User: The target is single-stranded DNA-binding protein: MSIASKNWKVQHDKMPPGARLRVTGTVSVNHPGIEPVLVRAAVQTTSTSLALNLELQTKDGVFPQVVCDKDVRFEVAANDQMTYVDIFHDGRLLTRITDILITH

The starting design is an 83-residue minibinder: NIPSGAELKRIRELKAEMKKQLARAQKLLKKAIAKGDKRSQYVLRELIARLNADIDSDLPAAELAELARRAKKILDGQEAKLN

Predicted starting complex, target first:
Amino acid sequence: MSIASKNWKVQHDKMPPGARLRVTGTVSVNHPGIEPVLVRAAVQTTSTSLALNLELQTKDGVFPQVVCDKDVRFEVAANDQMTYVDIFHDGRLLTRITDILITH
Amino acid sequence: NIPSGAELKRIRELKAEMKKQLARAQKLLKKAIAKGDKRSQYVLRELIARLNADIDSDLPAAELAELARRAKKILDGQEAKLN
Repeated sequence: MSIASKNWKVQHDKMPPGARLRVTGTVSVNHPGIEPVLVRAAVQTTSTSLALNLELQTKDGVFPQVVCDKDVRFEVAANDQMTYVDIFHDGRLLTRITDILITH
Repeated sequence: NIPSGAELKRIRELKAEMKKQLARAQKLLKKAIAKGDKRSQYVLRELIARLNADIDSDLPAAELAELARRAKKILDGQEAKLN
């Protein structure tokens, strides 16, 4: 069962003092108490790609049962030659982002 | 780019190897569950997800070869840990 998501963007920011890879997206969650979080996957594959897991964390409390969109971010120091980012959720590839914006 | 006949053959061979790795990973996951080894379960579930994505991918043979090599390394390590 896939989770609804949109607006995935990857920026490889090469401005001093060091290059950063920034990943952003928007995730639809079933109620406001669900916090989507991007974390680095334990299984990384190539030196030119990044694998992330999208995890859903549930806050304590009582929440209205209203679907809402929440932004997620991930940032890491990254060298040149980044070709794609994979987002996995529930053991499946959610999206592969190959359009990486390089900024200086 | 349209891959050559040699490239296509190598992709097919690599994906066949990855299907064998997938079966191996699923067997090891059952062992990890039986032993209650939660860290191994997490790693093996991630590897299974990656292998499925790689098998369905349009990646070139050189990248698939690296992915298959890394998968073998992980599988060998998990098998040693769980045996």

Where does it sit?

Reply: Its helices 2 and 3 lie against a target loop, Ala41 through Thr46, and neighbouring strands bearing Asn53, Tyr84, Asp86, Phe88, Leu93 and Arg96. The structures and binding effects here are computed, so treat them as plausible estimates rather than measurements. Each candidate is built from and compared with the incumbent, the best design so far.

User: Does Leu67Gly improve or worsen binding?

Reply: Neither; it is predicted to be neutral. Binder Leu67, on helix 3, rests against target Thr45 and Thr46. Glycine gives that up, and binder Glu63 loses its hydrogen bond to target Tyr84, so these contacts seem dispensable here. The start remains the incumbent.

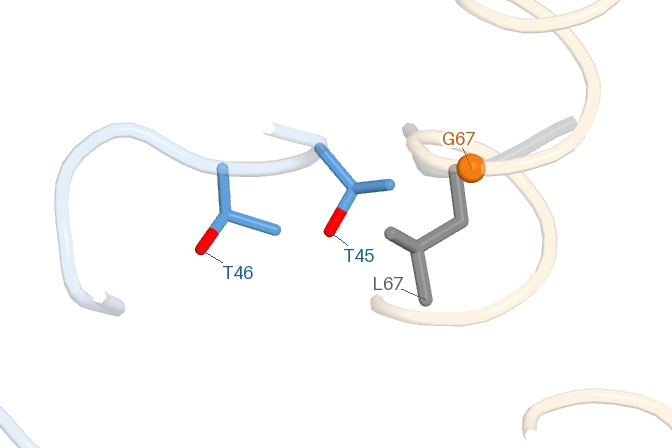
Leu67Gly, with the old side chain gray, the new residue orange, and target Thr45 and Thr46 blue. Each close-up shows one of several predicted models, with close polar atoms joined by dashes; only those that persist from model to model count as bonds in the text.

User: I'm worried Leu47Lys might wreck binding. Should I be?

Reply: Yes, predicted binding worsens sharply. Binder Leu47, on helix 2, only grazes target Val43, and the lysine variant has no reliable placement. So slight a contact doesn't explain the loss; perhaps the charge disturbs the binder's own packing.

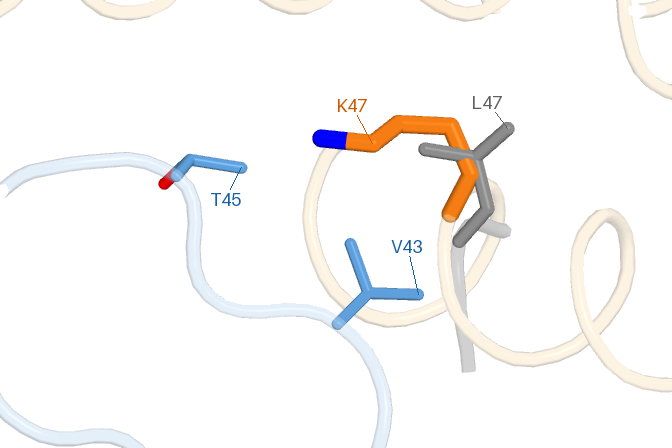
Leu47Lys beside target Val43 and Thr45.

User: Assume Glu46Leu is introduced. Is binding predicted to drop?

Reply: Yes, it is predicted to drop. Binder Glu46 nestles against target Ala41, Ala42 and Val43, hydrogen bonding to the backbone of the latter two and to target Asn53. Leucine's side chain cannot form those bonds, which may be why its docking is uncertain.

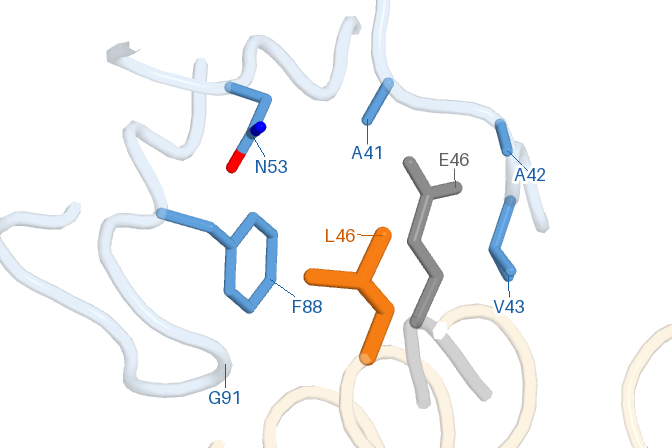
Glu46Leu with target Ala41, Ala42, Val43 and Asn53.

User: Assess whether Arg50Glu damages binding.

Reply: It does; modelled binding suffers badly. Binder Arg50 lies against target Thr45 and Phe88 and forms a salt bridge with target Asp86, despite the like charge of target Arg96 nearby. Glutamate yields no dependable arrangement, plausibly because attraction to Asp86 becomes repulsion.

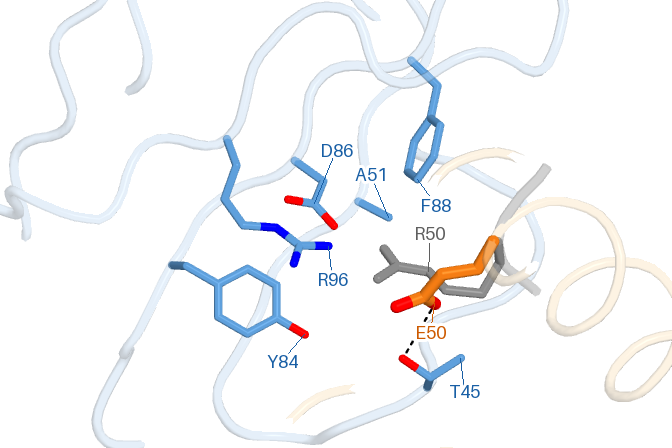
Arg50Glu among target Thr45, Asp86, Phe88 and Arg96.

User: Tell me whether Arg70Glu gains or loses affinity.

Reply: It loses predicted affinity. Binder Arg70, on helix 3, touches target Thr45 and hydrogen bonds to its backbone. The variant's position is unresolved, but glutamate's inability to donate a hydrogen bond is a possible cause.

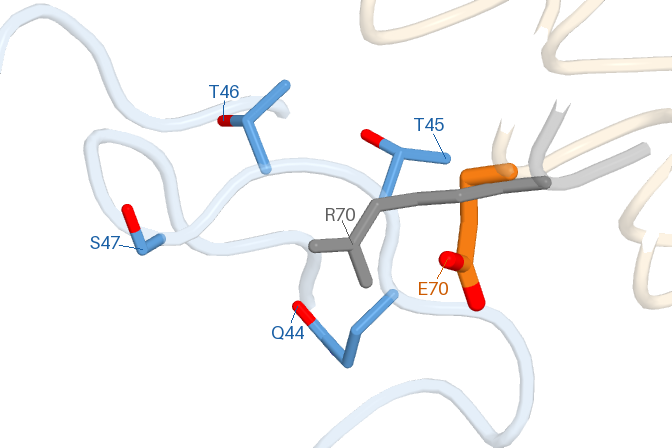
Arg70Glu alongside target Gln44 through Ser47.

User: Is Ser57Val a gain-of-affinity mutation?

Reply: No, it reduces computed affinity. Ser57, in a binder loop, just brushes target Arg96, and valine leaves the complex poorly defined. The contacts offer no clear explanation.

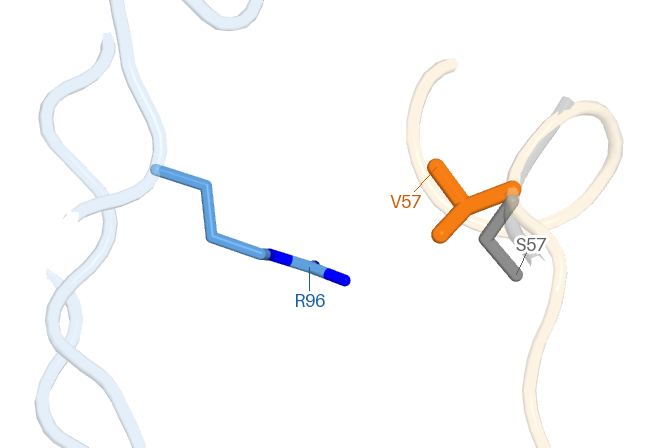
Ser57Val near target Arg96.

User: Can you tell me whether Ile74Lys improves or worsens binding?

Reply: It is expected to worsen it. Binder Ile74, on helix 3, makes a hydrophobic contact with target Val43. Lysine gives no trustworthy fit, perhaps because a charge suits that nonpolar neighbour poorly. The start is still the incumbent.

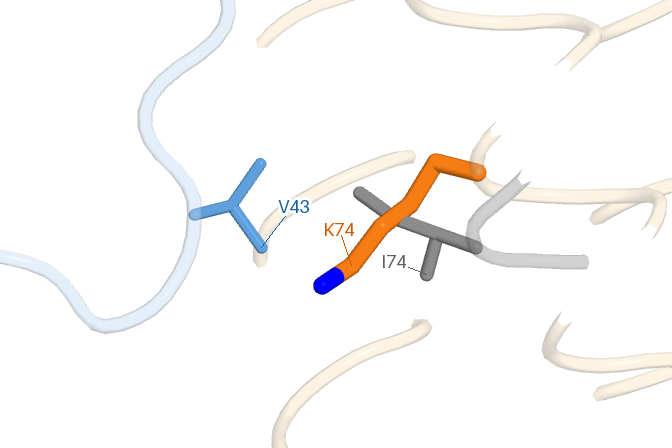
Ile74Lys beside target Val43.

User: Should I worry that Arg50Ile might wreck binding?

Reply: No, it is predicted to enhance it greatly. Isoleucine keeps the contacts with target Thr45 and Phe88 and adds Val43. Hydrophobic packing and relief from repulsion by target Arg96 apparently outweigh the lost salt bridge.

Elsewhere, binder Glu66 gains a hydrogen bond to target Ser47, and binder Asp54 nears the like-charged target Asp86. Binder Glu63 loses its bond to target Tyr84, and binder Leu67 its contact with target Thr46. This candidate becomes the incumbent.

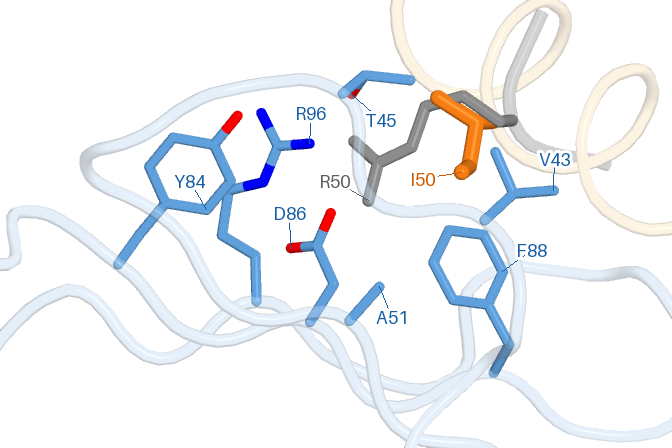
Arg50Ile among target Val43, Thr45, Asp86, Phe88 and Arg96.

User: Suppose Glu46His is added. Does predicted binding drop?

Reply: Yes, it is predicted to drop steeply. Histidine touches target Ala41, Val43 and Phe88 but makes none of glutamate's hydrogen bonds. Binder Ala53 also parts from target Phe88, and binder Leu67 from target Thr45. Together with the leucine result, this suggests that packing cannot replace those bonds.

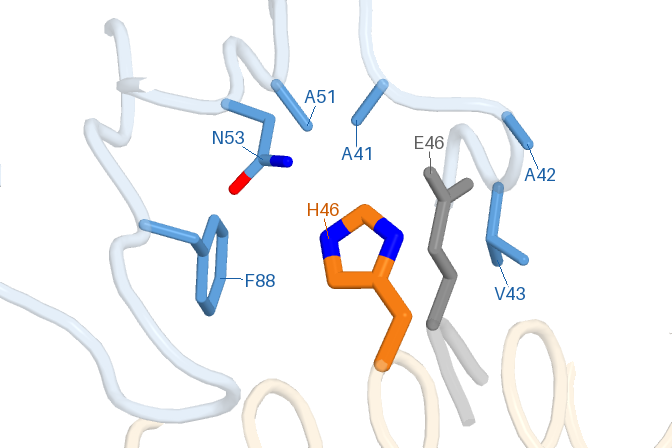
Glu46His with target Ala41, Ala42, Val43, Asn53 and Phe88.

User: Assess whether Arg39Gly harms binding.

Reply: It doesn't; modelled binding is stable. Binder Arg39, on helix 2, hardly reaches target Ala42, and glycine makes no lasting contact, so there seems little to lose. The mutation is not kept.

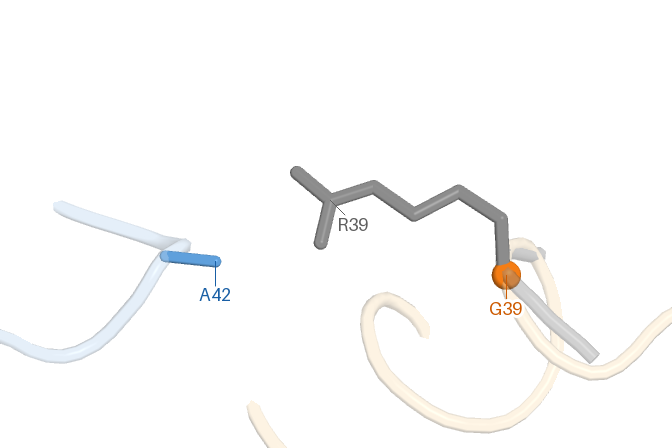
Arg39Gly near target Ala42.

User: Does the Leu67Asn candidate gain or lose affinity?

Reply: It loses a great deal of predicted affinity. Binder Leu67 leans on target Thr45, whereas the asparagine variant cannot be placed with confidence. Since glycine is tolerated in the starting design, the cost may come from partly burying a polar amide rather than from removing leucine.

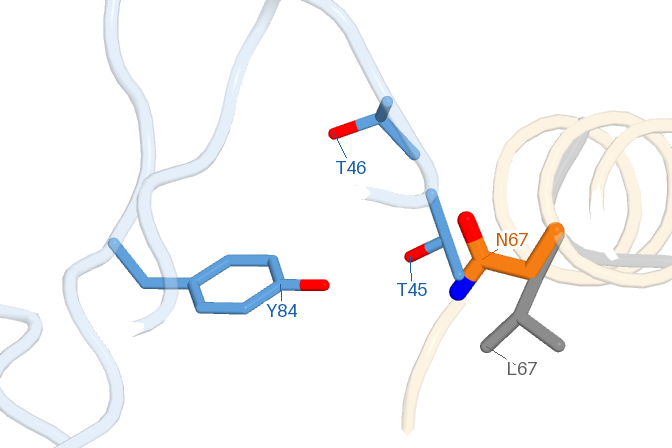
Leu67Asn with target Thr45, Thr46 and Tyr84.

User: Is Arg70Asn a gain-of-affinity mutation?

Reply: Yes, computed affinity improves greatly. In the incumbent, binder Arg70 touches target Thr45 but lacks the backbone hydrogen bond seen at the start. Asparagine keeps the contact and restores the bond. Its short amide, which unlike glutamate can act as a donor, probably fits the gap better. This is the new incumbent.

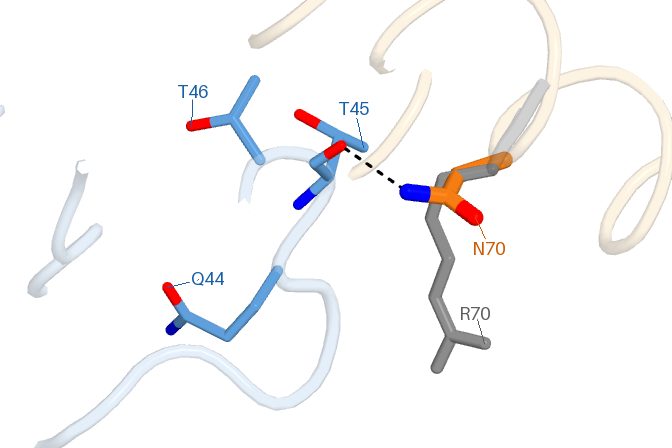
Arg70Asn alongside target Gln44, Thr45 and Thr46.

User: Can you tell me whether Leu59Phe improves or worsens binding to the target?

Reply: It is predicted to worsen it severely. Leu59, in a binder loop, sits against target Tyr84, and phenylalanine also reaches target Arg96. Binder Glu63 switches its hydrogen bond from target Thr83 to Tyr84, while binder Glu66 loses its packing against target Ser47. The bulky ring may be displacing its neighbours.

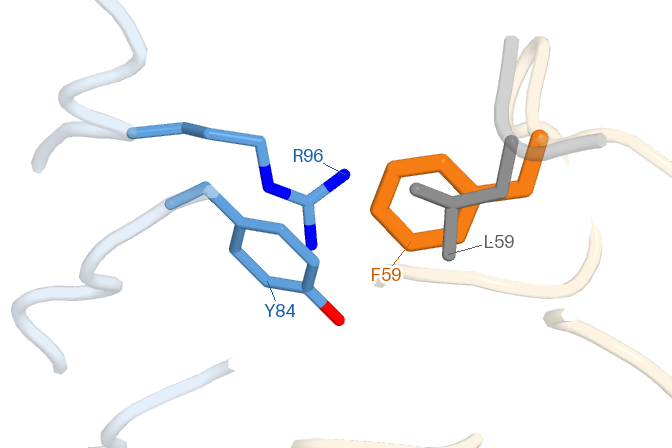
Leu59Phe beside target Tyr84 and Arg96.

User: I'm concerned Glu63Ile might ruin binding. Should I be?

Reply: No, it is expected to strengthen it. Binder Glu63, on helix 3, hydrogen bonds to target Thr48 and Thr83; isoleucine instead settles against target Thr46. Glutamate's partners vary between candidates, so its bonds may be worth less than nonpolar contact with threonine. The mutation joins the incumbent.

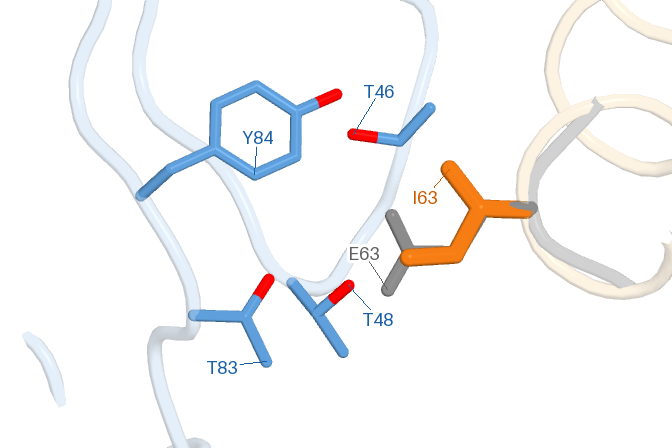
Glu63Ile among target Thr46, Thr48, Thr83 and Tyr84.

User: Assume Leu67Ala is introduced. Is binding predicted to fall?

Reply: No, it is predicted to stay about level. Leucine presses on target Thr45, while alanine only skims Thr45 and Thr46. Binder Ile50 and Ile63 lose contact with those respective threonines, and binder Leu59 gains target Arg96. As with glycine, bulk seems unnecessary here. The incumbent stands.

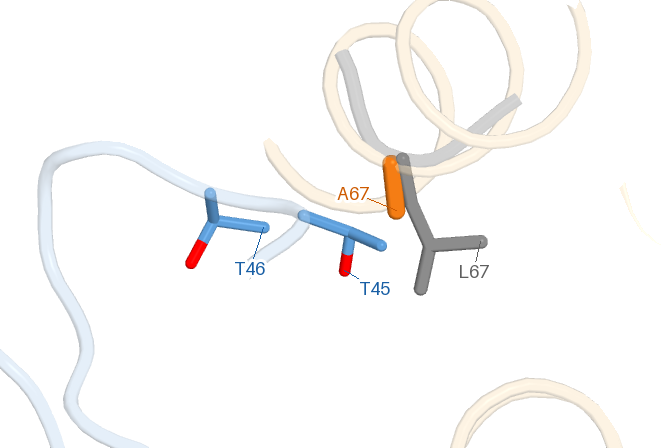
Leu67Ala beside target Thr45 and Thr46.

User: Assess whether Leu59Glu damages binding.

Reply: It doesn't; computed binding holds steady. Glutamate stays against target Tyr84 and adds a salt bridge to target Arg96, but binder Ile63 loses touch with target Thr46. These changes may cancel out, and the incumbent keeps leucine.

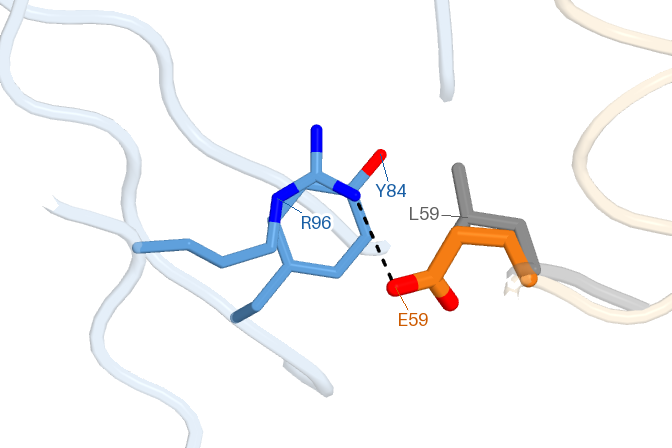
Leu59Glu with target Tyr84 and Arg96.

User: Which design is best overall?

Reply: The one carrying Arg50Ile, Glu63Ile and Arg70Asn. It is predicted to bind far better than the start, with a confidently modelled interface.

Its sequence is: NIPSGAELKRIRELKAEMKKQLARAQKLLKKAIAKGDKRSQYVLRELIAILNADIDSDLPAAILAELARNAKKILDGQEAKLN

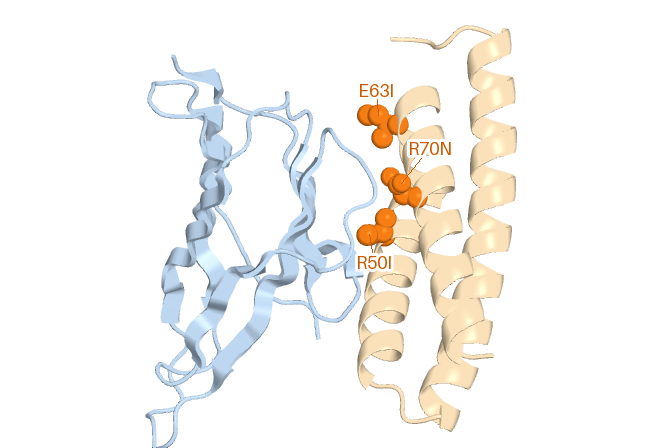
The final complex, with the target pale blue, the binder pale orange, and Arg50Ile, Glu63Ile and Arg70Asn as orange spheres.

User: What does this target want from a binder?

Reply: On binder helix 2, the predictions favor glutamate at 46, bonding to the target's loop backbone and Asn53, and hydrophobic isoleucine at 50, against target Val43, Thr45 and Phe88. Binder Tyr42, Ala49 and Ala53 extend that face, though no candidate tests them. On helix 3, the predictions favor a short, neutral hydrogen bonder at 70, asparagine, for the backbone of target Thr45, and isoleucine at 63 against target Thr46.

Binder position 67 tolerates glycine or alanine, 59 glutamate, and 39 glycine. The predictions disfavor leucine or histidine at 46, charged side chains at 50, glutamate at 70, lysine at 47 or 74, valine at 57, phenylalanine at 59 and asparagine at 67.